# Redesigning a minibinder for an N-acetyltransferase domain-containing protein

The target is an N-acetyltransferase domain-containing protein: MDQYFYYTSIDNPKAKRLRDALLYEYNHRYGTFYDKDGAAAEMDRYPPSAFSPPTGNFLLLMLDDEAIGGGAFKFYNKETAELKRIWVDENFRRQGLAVKILLELEQQAALQGYRQLYLTTGFRQPEAVGLYLKNNYTNLFDLQGDWEAYQHLPFEKDISHLMLKKNQNRVSGFSSPKQIIQNHHFINI

The starting binder: MTEEEKYLEEMKELAEKVGDYAAKKFGKDYAYQYMNQFYQLFKLGLEAGFSPEEIFEAFIEYLEEK

Predicted starting complex, target first:
Amino acid sequence: MDQYFYYTSIDNPKAKRLRDALLYEYNHRYGTFYDKDGAAAEMDRYPPSAFSPPTGNFLLLMLDDEAIGGGAFKFYNKETAELKRIWVDENFRRQGLAVKILLELEQQAALQGYRQLYLTTGFRQPEAVGLYLKNNYTNLFDLQGDWEAYQHLPFEKDISHLMLKKNQNRVSGFSSPKQIIQNHHFINI
Amino acid sequence: MTEEEKYLEEMKELAEKVGDYAAKKFGKDYAYQYMNQFYQLFKLGLEAGFSPEEIFEAFIEYLEEK
Repeated sequence: MDQYFYYTSIDNPKAKRLRDALLYEYNHRYGTFYDKDGAAAEMDRYPPSAFSPPTGNFLLLMLDDEAIGGGAFKFYNKETAELKRIWVDENFRRQGLAVKILLELEQQAALQGYRQLYLTTGFRQPEAVGLYLKNNYTNLFDLQGDWEAYQHLPFEKDISHLMLKKNQNRVSGFSSPKQIIQNHHFINI
Repeated sequence: MTEEEKYLEEMKELAEKVGDYAAKKFGKDYAYQYMNQFYQLFKLGLEAGFSPEEIFEAFIEYLEEK
């Protein structure tokens, strides 16, 4: 059984499990609290292109042919990507997969030029709050306050340590970037 | 503007050109795949000491050969 990341469009058929699960969980936890049209309004708020290069991206965590997790980011501002659509299949939870997905999204957002991540989570998701705090996200709300009164619980994280650096000297063994292409197996080749 | 910020802006501009080229030659779905591959090459190329222009030209030539 092979576990791997698969970068694709959020409207890819392979992403259906993620889309359906997020819709179900949102409706189950919140109903119409945030929006009178429920989870459908949130799931439809952004076009698929918002979660696509150059300003966003979307990935699935696959186990063989099945999506068992995933996540996305979109443009928030010049320096900041906003994380969205984080999901792990309920049968695979508490195995560190959410952390793997977060780390992959952080690295990819840095590759696409972001220095910071931003996100919000709902007030009925204490497990998500715990996840972000454990992974060095900074809460932008009072943890001891009334979460329901806040409604959305914002976090941020500095990812500047992942920024691009150019070597001043050529690395031995490469006379052209074509040799890097020939020696490297790109994701989805 | 820092050197890192300069490379990030160049990478963003060049990646859009990769996306445009790939969309025309291969279609929209391939545009995203090749942009993601270009981000990886850009990082590895900079770490190997190549300029953004050298990296972009090599990747476009790679796409031309496909």

Every structure and change in binding here is a prediction, not a measurement.

## Design 1

Q: How does the M11Q+F42Y variant bind compared with the starting binder?

A: It is predicted to bind more tightly. M11 rests against target Q112, whereas Q11's amide hydrogen-bonds to the backbone of target L111. Y42 keeps the phenylalanine's contact with target L164. The new hydrogen bond may help, though neither replacement is tested alone. Both carry forward.

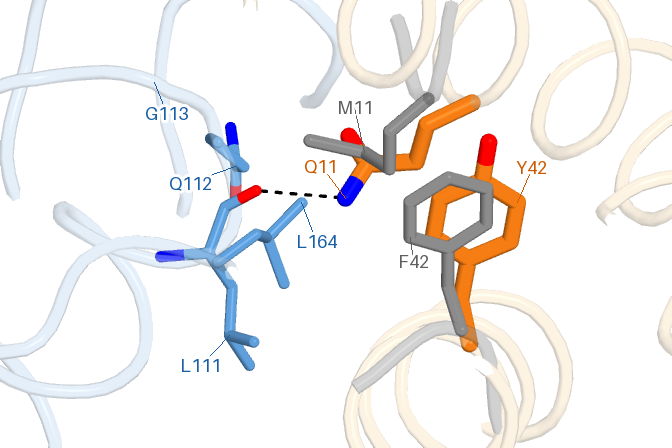
M11Q+F42Y beside target L111, Q112 and L164, with old side chains gray, new ones orange and target residues blue. Dashes in these pictures mark polar contacts in a single prediction; a bond that most other predictions lack is treated as absent in the text.

## Design 2

Q: Would adding E16I+Q33K be an upgrade?

A: No, it is a predicted downgrade. I16 only grazes target P54, where E16 has no stable contact. K33 still touches target I189 but loses the glutamine's packing against target Y6 and its hydrogen bond to the backbone of target Y7, which may explain the decline.

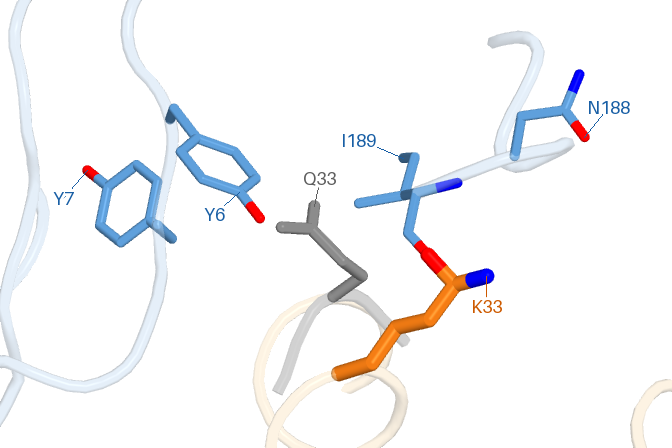
Q33K beside target Y6, Y7 and I189.

## Design 3

Q: Is Q33E+N36T affinity-enhancing, affinity-reducing or neutral?

A: About neutral, as modelled. E33 trades the glutamine's contacts for a hydrogen bond to target Y6. T36 stays against target Y7 and adds a hydrogen bond to target N57. Gains and losses may cancel, and neither replacement is kept.

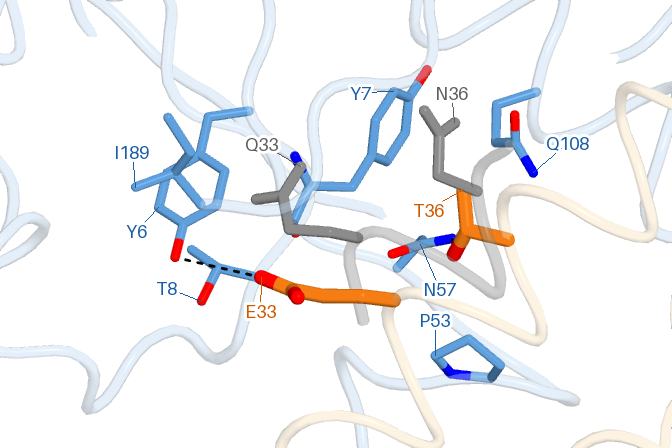
Q33E+N36T beside target Y6, Y7, N57 and I189.

## Design 4

Q: Does Y30F+A48S+F50Y strengthen or weaken binding?

A: It is predicted to weaken binding greatly. In the best design so far, Y30 touches target I189, A48 meets target V171, and loop residue F50 nestles among target R170, F174 to P177, and I180. The variant cannot be placed reliably, so its contacts offer no explanation.

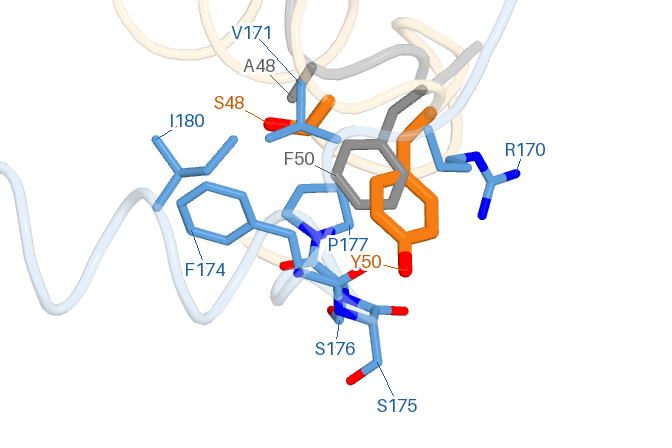
F50Y and A48S, overlaid on the earlier design's pose, near target V171, F174, P177 and I180.

## Design 5

Q: What does Q37M+K43I+L46Q do to target engagement?

A: Much weaker engagement is expected. Beforehand, these second-helix residues all reach the target: Q37 at F186 and I187, K43 at L111 and L164, and L46 at K166 and N167. Methionine lacks the amide with which Q37 hydrogen-bonds to target I187's backbone, but without a trustworthy pose the cause stays uncertain.

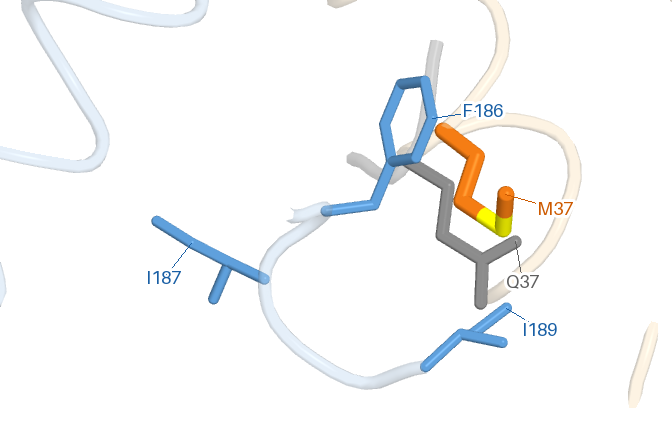
Q37M near target F186, I187 and I189.

## Design 6

Q: How does K43E+E47D+E61D compare with the best design so far?

A: Its computed binding is far weaker. E43 still lies against target L111 and L164, but D47 loses a backbone hydrogen bond to target N167. In the third helix, D61 loses the salt bridge to target K178, plausibly because aspartate has a shorter reach than glutamate.

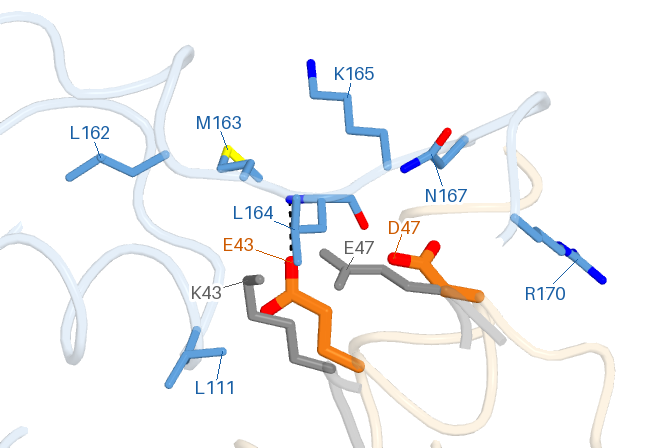
K43E and E47D beside target L111, L164 and N167.

## Design 7

Q: Suppose L8I+G45A is swapped in. Is that an upgrade?

A: No, the prediction is a downgrade. In the first helix, I8 keeps the leucine's contact with target G113 but exchanges target L164 for M163. A45 adds a methyl group yet only brushes target P177 and I180. These modest shifts do not clearly explain the loss.

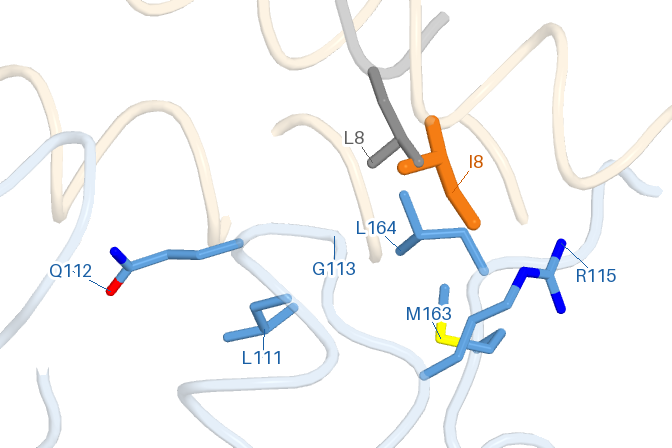
L8I beside target G113, M163 and L164.

## Design 8

Q: Does L44Y+Y62L count as affinity-enhancing, affinity-reducing or neutral?

A: Strongly affinity-reducing, by prediction. Y44 retains the leucine's contacts with target I180 and H184 and adds F186. L62 keeps target I181 but loses F186. Moving an aromatic ring from the third helix to the second may fit this largely hydrophobic patch poorly.

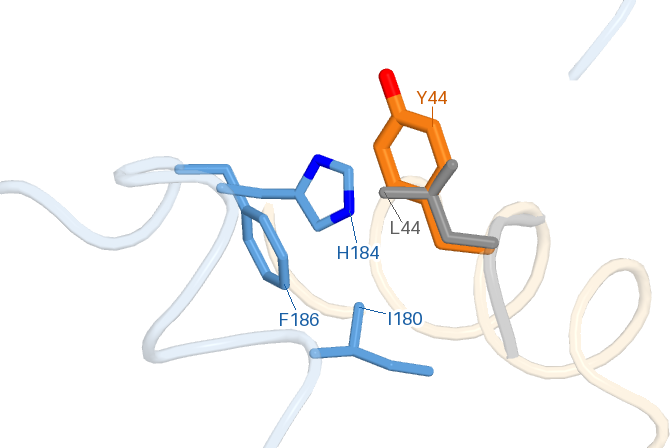
L44Y beside target I180, H184 and F186.

## Design 9

Q: Is M35W+L41V+F59D predicted to strengthen or weaken binding?

A: It is predicted to weaken it sharply. W35 meets target P53, as methionine does. The smaller V41 keeps target I181 but exchanges I180 for H185. D59 touches target I181 and hydrogen-bonds to H185. F59 hardly reaches the target, so replacing it with a charge may instead disturb the binder's own packing.

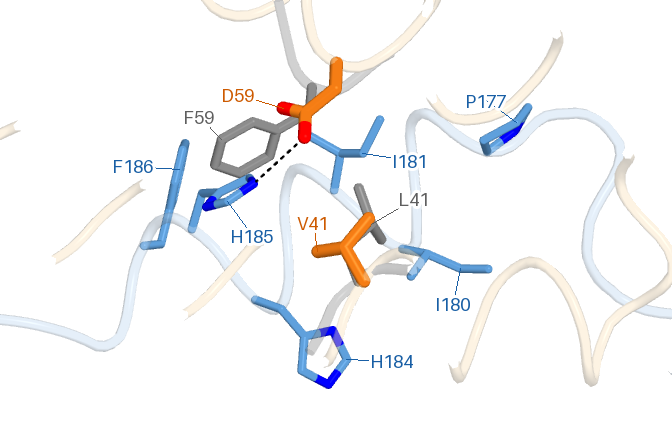
L41V and F59D beside target I180, I181, H185 and F186.

## Design 10

Q: What should Q11V+Y32Q mean for engagement?

A: Little change is expected. V11 replaces the hydrogen bond to target L111 with nonpolar packing on the same residue, perhaps a fair exchange. Q32 keeps target P53 and gains S52, giving up the tyrosine's contacts with target T8 and S9. Neither replacement is kept.

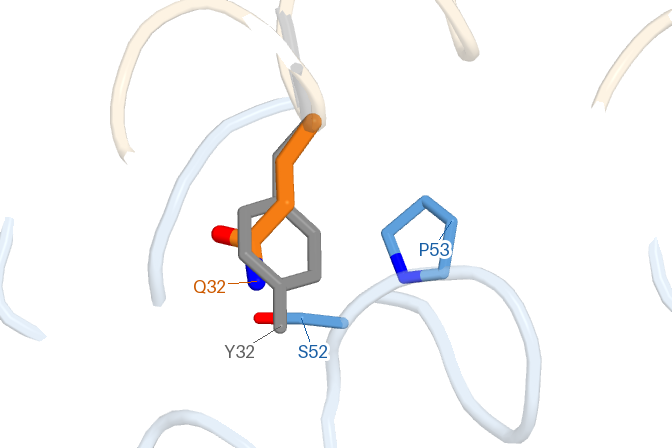
Y32Q near target S52 and P53, with the old binder overlaid on the new pose.

## Design 11

Q: How does Y7Q+L44Y bind relative to the best design so far?

A: Far more weakly, in the prediction. Binder Y7 leans on target K166, which Q7 scarcely reaches. Y44 keeps target H184 and hydrogen-bonds to target E104, but leaves I180. L44Y now features in two large setbacks, making it a suspect, although it is never tested alone.

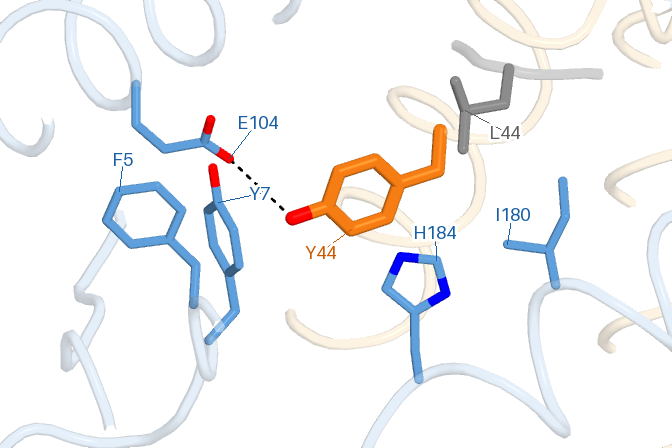
L44Y beside target E104, I180 and H184.

## Design 12

Q: Would swapping in Y7I+L46R+E61H be an upgrade?

A: No, it is a steep predicted downgrade. All three positions lose stable contact: binder 7 with target K166, 46 with target K166 and N167, and 61 with target K178. Adding arginine and removing glutamate plausibly suits this lysine-rich surface poorly.

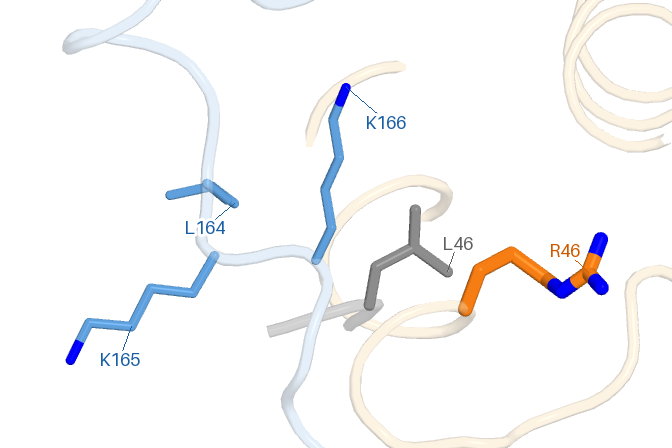
L46R near target L164, K165 and K166.

## Design 13

Q: Is K12T+L44M+G49H affinity-enhancing, affinity-reducing or neutral?

A: It is computed to be affinity-reducing. T12 meets target P54, whereas K12 skims target Q112. M44 preserves the leucine's contacts. H49 rests on target N167 and R170 but loses glycine's backbone hydrogen bonds to target K166 and R170, perhaps because this loop relies on glycine's flexibility.

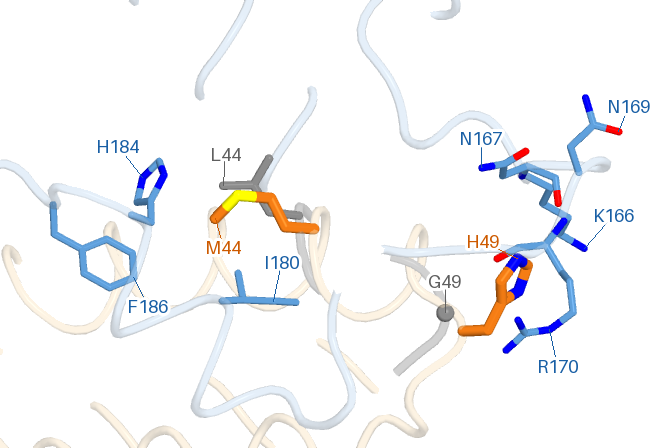
G49H and L44M beside target K166, N167, R170, I180 and H184.

## Design 14

Q: Should L8Y+E16I+N36Y strengthen or weaken binding?

A: It is predicted to strengthen it. Y8 keeps the leucine's contacts with target G113 and L164, adds Q112 and M163, and hydrogen-bonds to the backbones of target A110 and L164. A ring tipped with a hydroxyl seems well suited to this site.

I16 gains packing against target P54, while Y36, like the asparagine, touches target Y7. E16I also appears in design 2, so it guarantees no gain. All three replacements carry forward.

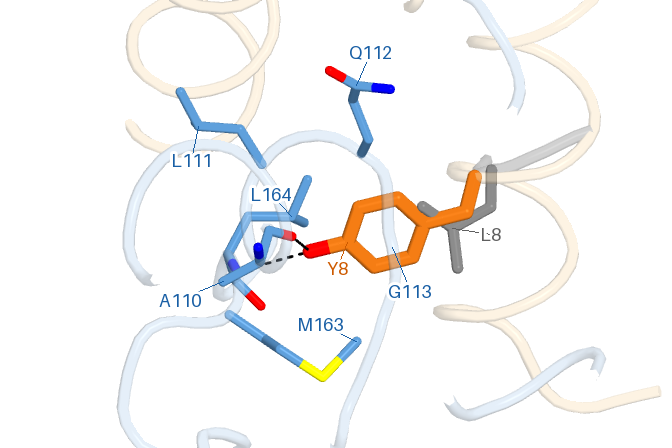
L8Y beside target A110, Q112, G113, M163 and L164.

## Design 15

Q: What is the consequence of L41M+K43T for engagement?

A: Predicted engagement stays about the same. M41 keeps target I180 and I181 and adds P177, while T43 keeps target L111 and adds L164. However, binder Y8 loses its hydrogen bond to target A110 and its packing on L164, possibly offsetting those gains. Neither replacement is kept.

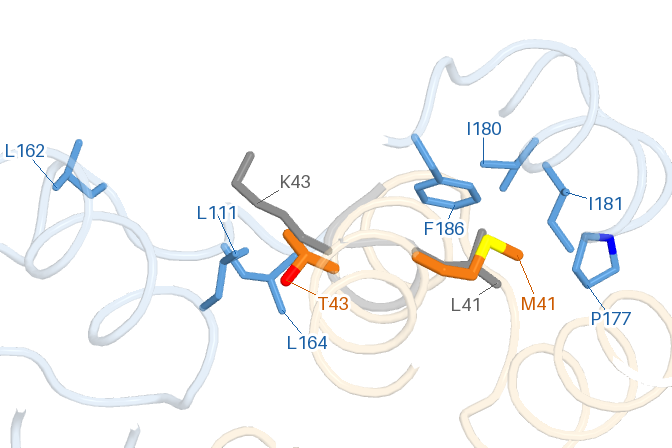
L41M+K43T beside target L111, L164, P177, I180 and I181.

## Design 16

Q: How does E10K+F50I bind compared with the best design so far?

A: It is modelled to bind more tightly. Position 10 has no lasting target contact before or after. I50 retains only target S176 and P177 from the phenylalanine's broader footprint. Elsewhere, binder Y7 gains packing and a hydrogen bond with target L164, and E54 meets target P177, while E65 loses its salt bridge to target K178. The smaller loop residue may let the binder settle differently, but the contacts leave the cause open. Both replacements are kept.

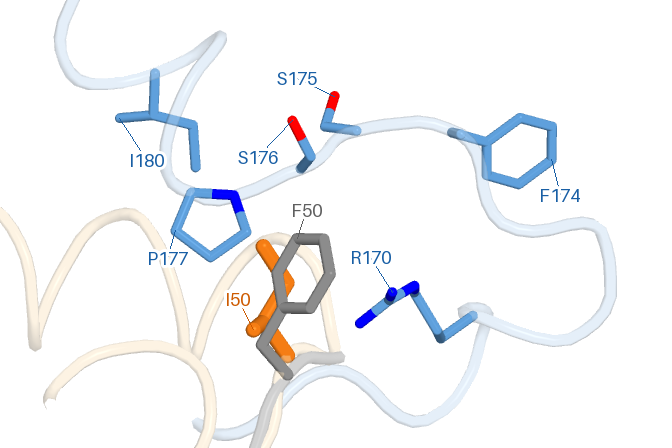
F50I beside target F174, S176, P177 and I180.

## What this target wants

Design 16 is the overall best, predicted to bind far better than the start, with a confidently modelled interface. It carries L8Y+E10K+M11Q+E16I+N36Y+F42Y+F50I.

Its sequence: MTEEEKYYEKQKELAIKVGDYAAKKFGKDYAYQYMYQFYQLYKLGLEAGISPEEIFEAFIEYLEEK

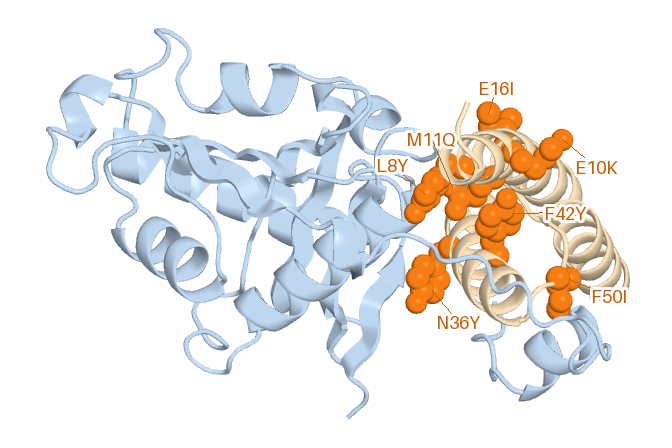
The final complex, with the target pale blue, the binder pale orange and side chains that differ from the start as orange spheres.

In the binder's first helix, the predictions favor side chains that reach the target's backbone: tyrosines at 7 and 8, which also pack around target L164, and glutamine at 11, where valine appears tolerable. Nonpolar I16 covers target P54.

Along the second helix, they favor Y36 against target Y7, an amide at 37 for target I187's backbone, Y42 and L46 against target L164, and medium-sized hydrophobic residues at 41 and 44 around target I180. Beyond it, they favor glycine at 49, isoleucine at 50, glutamate at 61 for target K178, and an aromatic ring at 62 for target I181 and F186.

The predictions disfavor designs with tyrosine at 44, polar or charged residues at 46, aspartate at 59, or a broken salt bridge at 61. Because replacements always come in groups, each single-position preference remains an inference.